Engineer: The target is a DUF4844 domain-containing protein from Shewanella.

Target sequence: MHLRYLWFVVLMYLLTSCSFGEEQVLKMNDQVVTKLEVLLAEKKFIEDPVIMYPGAPDDATRISAEVIVNDLTSRILLGIVENPTKDFVLSQFKLTIGQFGSFDSEDADRALRYMERIMDILGIKSSDDLFNEWRYGFEPAENTNKSLN

Starting minibinder sequence: MSEPLKKLGKLFRLAEVLAEEHPPNKEYLESVIEEIVYIYSEHKNEPEALEENVAYVEEILKEYLEKVKQ

Analyst: Every structure and binding effect described here is a computed prediction, not a laboratory measurement.

Engineer: How does editing the binder's Ile36 to Glu and Lys44 to Trp affect affinity?

Analyst: There is no discernible effect on predicted affinity. In the binder's loop, Trp44 rests against target Glu37 and Leu40, where lysine only grazes Leu40. On helix 2, Glu36 gives up isoleucine's contact with target Leu78. The binder shifts: its Met1 reaches target Asp30 and Val81, its Phe12 leaves Gly79 and Phe88, and its Glu16 loses a hydrogen bond to Gln92. Gains and losses may cancel. The starting design remains the template for further edits.

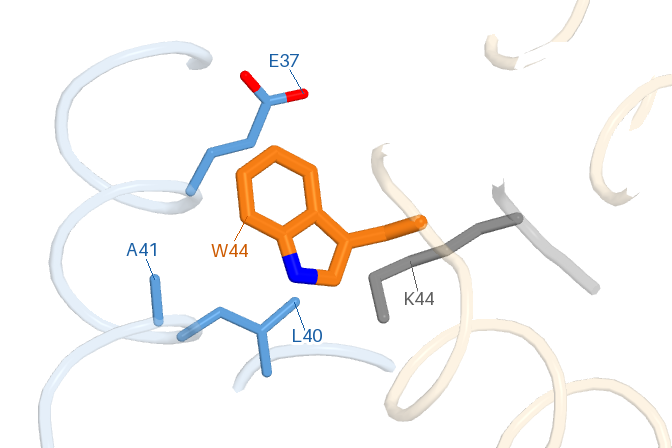
Lys44 to Trp, with the old side chain gray, the new one orange, and target Glu37, Leu40 and Ala41 blue. Each close-up shows one of several predicted models, with close polar atoms joined by dashes; the text counts only contacts that most of the models share.

Engineer: Should I prioritize Phe12 to Pro together with Lys69 to Arg?

Analyst: No, predicted binding falls. In the template, Phe12 on helix 1 nestles against target Arg75, Leu78, Gly79 and Phe88, while Lys69 on helix 3 just brushes target Met1. The edited binder cannot be placed reliably. Proline is the likelier cause, since it removes the aromatic ring and tends to break helices, but this design does not separate the edits.

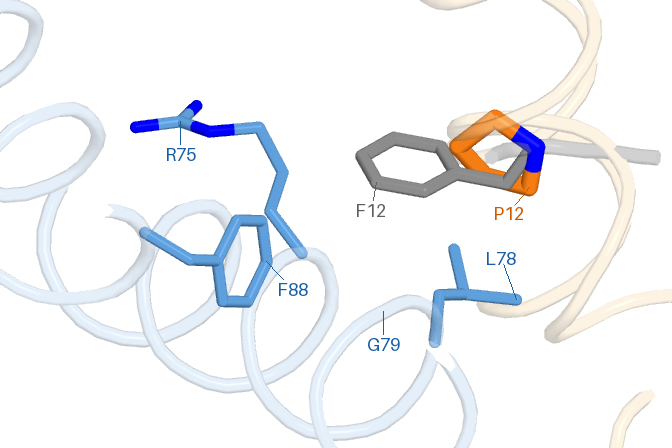
Phe12 to Pro, overlaid on the template's pose, with target Arg75, Leu78, Gly79 and Phe88.

Engineer: Tighter or looser binding after Leu65 to Tyr?

Analyst: Looser, by prediction. Leu65 on helix 3 has no consistent contact with the target, and the tyrosine design has no dependable placement, so contacts don't explain the loss. The larger ring might disturb the packing of the binder's own helices.

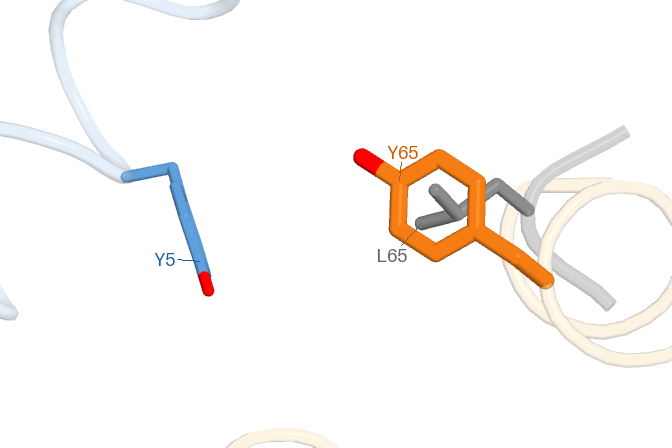
Leu65 to Tyr, shown with target Tyr5.

Engineer: Evaluate the effect of Val37 to Asn on affinity.

Analyst: Predicted affinity decreases. Val37 on helix 2 lies against target Arg75 and Leu78, and with asparagine the binding geometry becomes uncertain. A polar amide is probably a poor partner for the leucine, and asparagine is also a weak helix former.

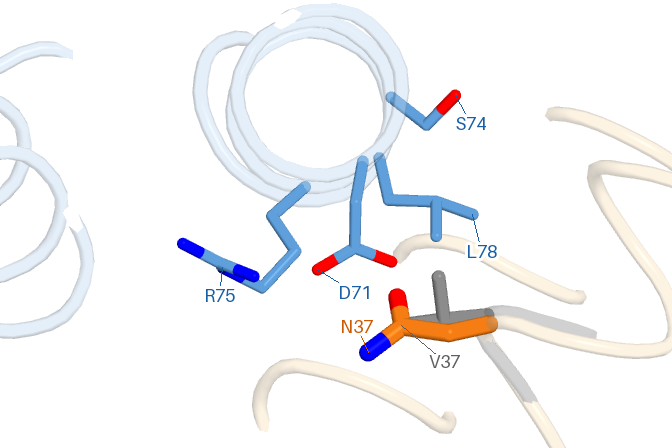
Val37 to Asn, overlaid on the template's pose, with target Asp71, Ser74, Arg75 and Leu78.

Engineer: Is Lys69 to Glu worth prioritizing when choosing binders to make?

Analyst: Not particularly; modelled binding is unchanged. Lysine's faint touch on target Met1 disappears, and glutamate finds no lasting partner. This end of helix 3 seems too peripheral for the charge reversal to matter, so Lys69 stays.

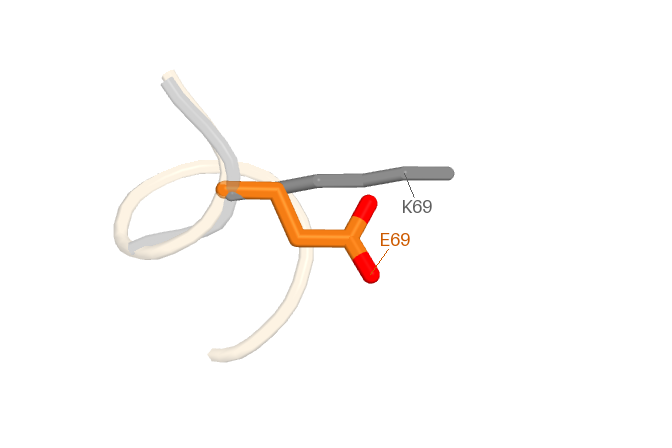
Lys69 to Glu, with the old binder overlaid on the new pose and no target residue close enough to draw.

Engineer: Tighter or looser after Arg13 to His?

Analyst: Tighter in the prediction, and this design becomes the template. Arg13 on helix 1 leans on target Tyr13, whereas histidine meets target Glu82 and the binder shifts position. The benefit could come from the new contact or from removing a long, charged side chain that favors a different arrangement.

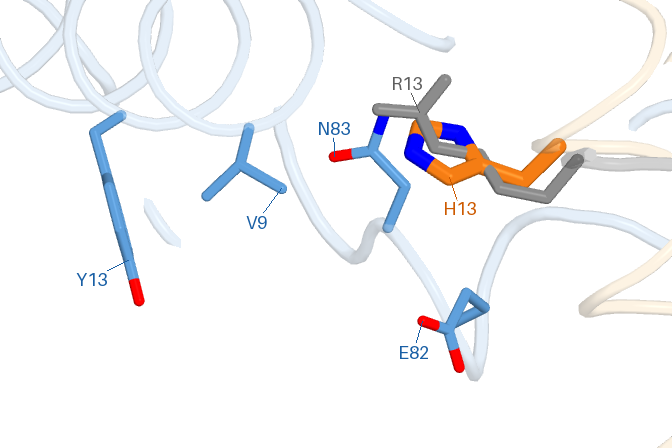
Arg13 to His, shown with target Val9, Tyr13, Glu82 and Asn83.

Engineer: What does Lys44 to Ile do to affinity?

Analyst: Predicted affinity drops sharply. Lysine only skims target Leu40, yet with isoleucine no convincing bound arrangement emerges. So light a contact hardly accounts for the loss. Isoleucine branches right beside the backbone, which may ill suit the shape this loop needs.

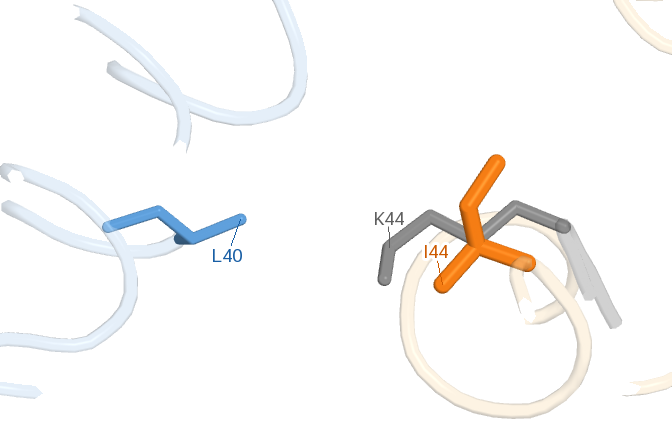
Lys44 to Ile, shown with target Leu40.

Engineer: Should I prioritize His13 to Gly?

Analyst: There's no particular reason to; expected binding is about the same. Glycine loses histidine's contact with target Glu82 and replaces it with nothing. That suggests the earlier gain owes more to removing arginine than to anything histidine adds. The template keeps His13.

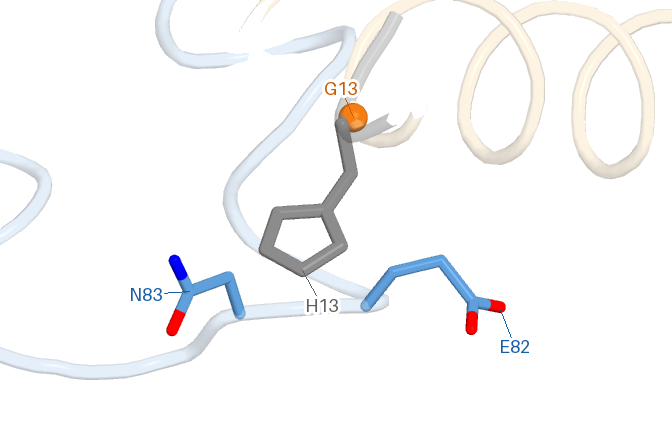
His13 to Gly, shown with target Glu82 and Asn83.

Engineer: Is binding tighter or looser after Glu16 to Tyr?

Analyst: Much tighter, as modelled. Glu16 on helix 1 forms a hydrogen bond with target Gln92. Tyrosine instead sets its ring against target Phe88 and hydrogen bonds to Ser91. It plausibly extends the aromatic patch begun by binder Phe12, burying enough nonpolar surface to outweigh a lost contact between binder Val37 and target Arg75. Tyr16 joins His13 in the template.

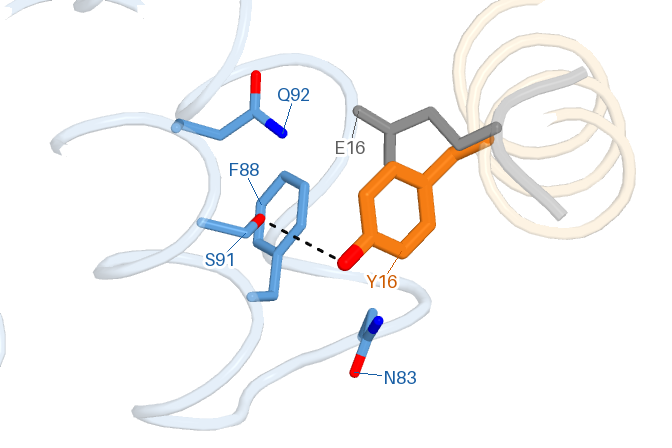
Glu16 to Tyr, shown with target Asn83, Phe88, Ser91 and Gln92.

Engineer: Evaluate the effect of Lys44 to Val.

Analyst: Computed affinity decreases greatly. Valine loses lysine's light touch on target Leu40, and the binder moves. Its Ile36 and Val37 come away from target Leu78, and its His13 from target Asn83. Valine and isoleucine both branch at the beta carbon, which supports the idea that this shape distorts the loop and displaces the neighboring helix.

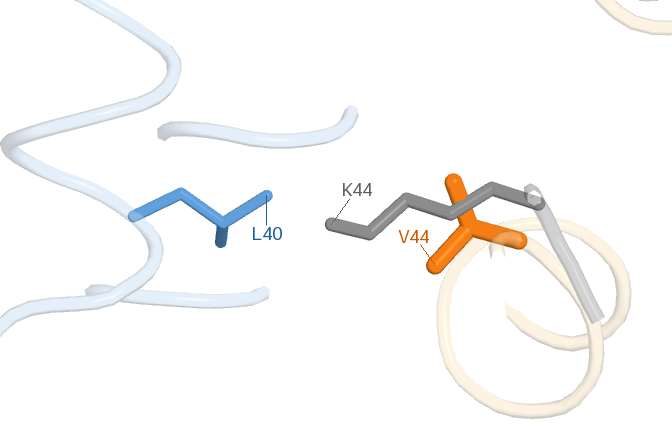
Lys44 to Val, shown with target Leu40.

Engineer: Should Lys10 to Met be a priority?

Analyst: No, deprioritize it; predicted binding falls steeply. In the template, Lys10 on helix 1 lies along target Glu82 and forms a salt bridge with it. Methionine still touches Glu82 but cannot pair with its charge, and the pose changes. The positive charge appears to supply something that a similarly long neutral chain cannot.

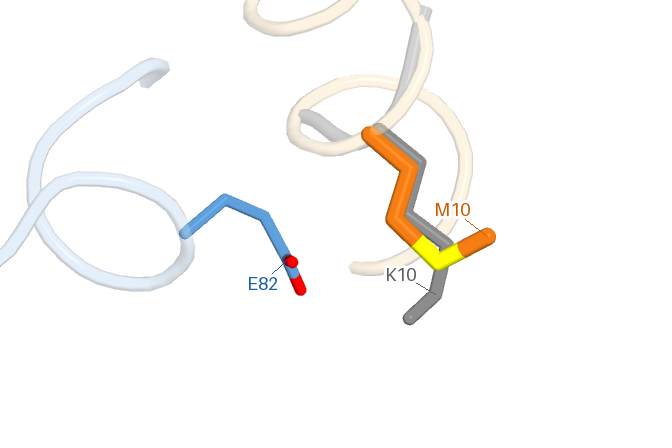
Lys10 to Met, shown with target Glu82.

Engineer: Tighter or looser with both Leu5 to Gly and Lys44 to Arg?

Analyst: Tighter, according to the prediction, and both edits enter the template. Leu5 on helix 1 has no stable target contact, while glycine comes just within reach of target Leu78. Arg44 settles more fully against target Leu40 than lysine does. Elsewhere, binder Met1 gains a backbone hydrogen bond to target Glu37 and contact with Leu77, and binder Val37 regains target Arg75. This design alone cannot tell us which edit is responsible.

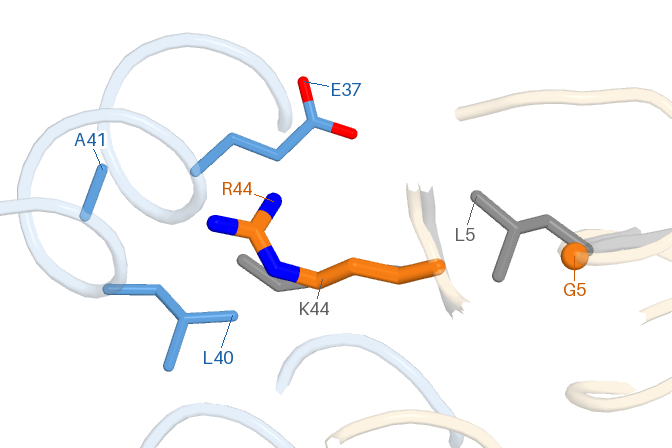
Lys44 to Arg and Leu5 to Gly, with the old binder overlaid on the new pose and target Glu37, Leu40 and Ala41 drawn.

Engineer: How does Ile60 to Val affect affinity?

Analyst: The prediction shows no discernible effect. Neither side chain at this helix 3 position engages the target, and the binder seems to tolerate the slightly smaller residue. Ile60 stays.

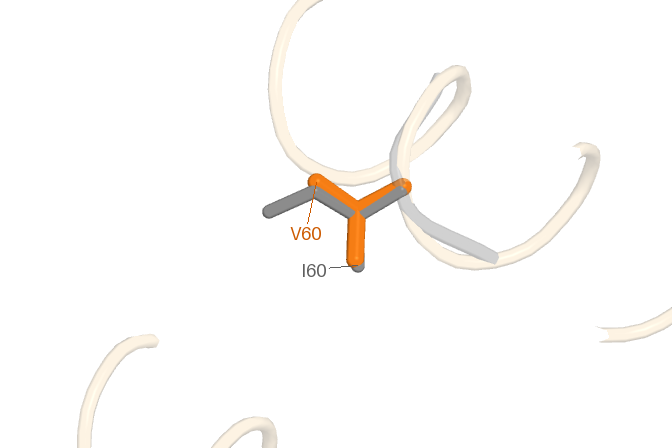
Ile60 to Val, with the old binder overlaid on the new pose and no target residue near enough to show.

Engineer: Should I favor Glu42 to Tyr?

Analyst: There's no reason to; computed binding is essentially unchanged. Although position 42 is on helix 2, neither glutamate nor tyrosine makes sustained contact with the target. A ring presumably adds little without a surface to cover, and the template keeps Glu42.

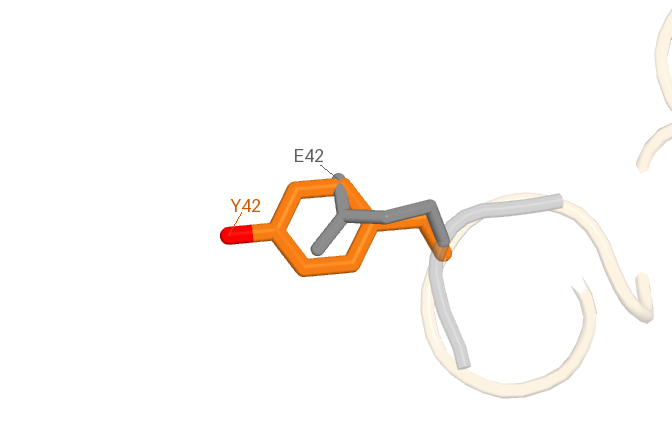
Glu42 to Tyr, with no target residue within drawing range.

Engineer: Tighter or looser after Tyr40 to Gly?

Analyst: Far looser, by prediction. Tyr40 on helix 2 covers target Ser74, Leu77 and Leu78, and the glycine design cannot be positioned with any certainty. Removing the ring likely strips away central packing, and glycine's flexibility may also weaken the helix.

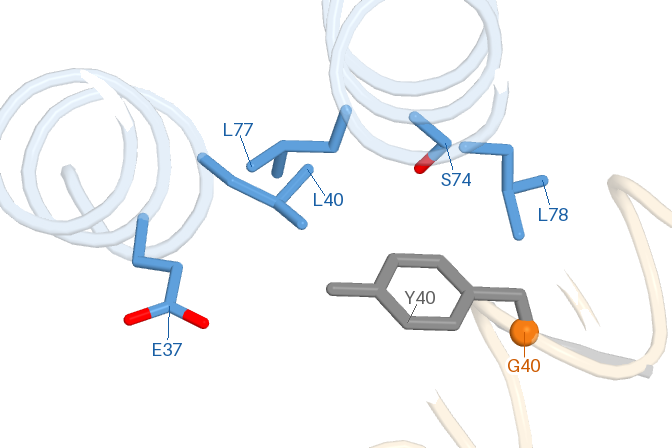
Tyr40 to Gly, overlaid on the template's pose, with target Glu37, Leu40, Ser74, Leu77 and Leu78.

Engineer: Evaluate the effect of editing Arg44 back to Lys.

Analyst: There is no discernible change in modelled affinity, so the template keeps Arg44. Lysine now sits against target Leu40 much as arginine does. Because this design retains Gly5, it points to Leu5 to Gly as the main source of the paired gain, perhaps by letting the binder's N-terminus approach the target.

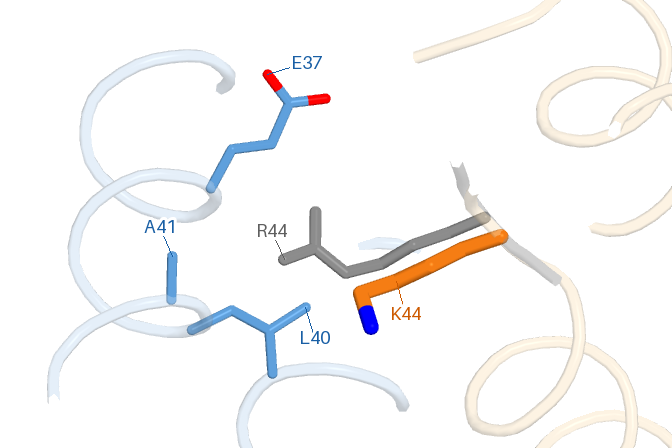
Arg44 to Lys, shown with target Glu37, Leu40 and Ala41.

Engineer: Which design is best overall?

Analyst: The one combining Leu5 to Gly, Arg13 to His, Glu16 to Tyr and Lys44 to Arg. It is predicted to bind far better than the starting design, and its interface is modelled with confidence.

Final sequence: MSEPGKKLGKLFHLAYVLAEEHPPNKEYLESVIEEIVYIYSEHRNEPEALEENVAYVEEILKEYLEKVKQ

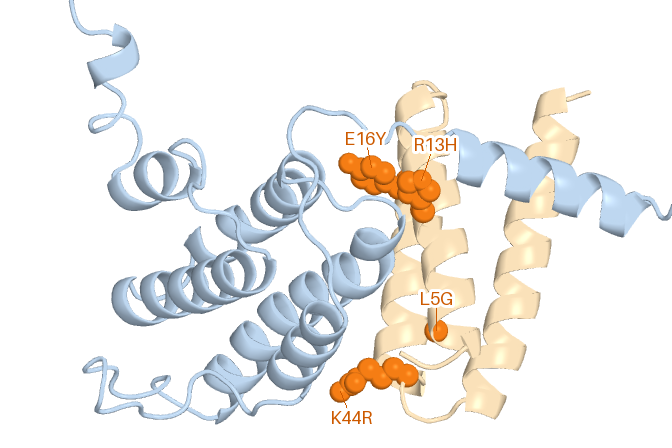
The final complex, with the target pale blue, the binder pale orange and the side chains that differ from the start as orange spheres.

Engineer: What does this target want from a binder?

Analyst: The predictions favor nonpolar coverage around target Leu78, supplied by binder Leu8, Phe12, Ile36, Val37 and Tyr40. That means keeping aromatic rings at 12 and 40 and a small hydrophobic residue at 37, though the evidence for Phe12 comes from a paired edit. Tyrosine at 16 extends the coverage over target Phe88. That ring contact persists in the final complex, while its hydrogen bond to Ser91 does not.

Around this core, they favor a positive charge at binder position 10 facing target Glu82, and lysine or arginine at 44 beside target Leu40. Glycine appears preferable to leucine at binder position 5, and histidine or glycine to arginine at 13. The edits at 42, 60 and 69 offer no predicted gain.

The predictions argue most strongly against beta-branched residues at 44, neutral methionine at 10 and glycine at 40. They also disfavor asparagine at 37, tyrosine at 65 and probably proline at 12.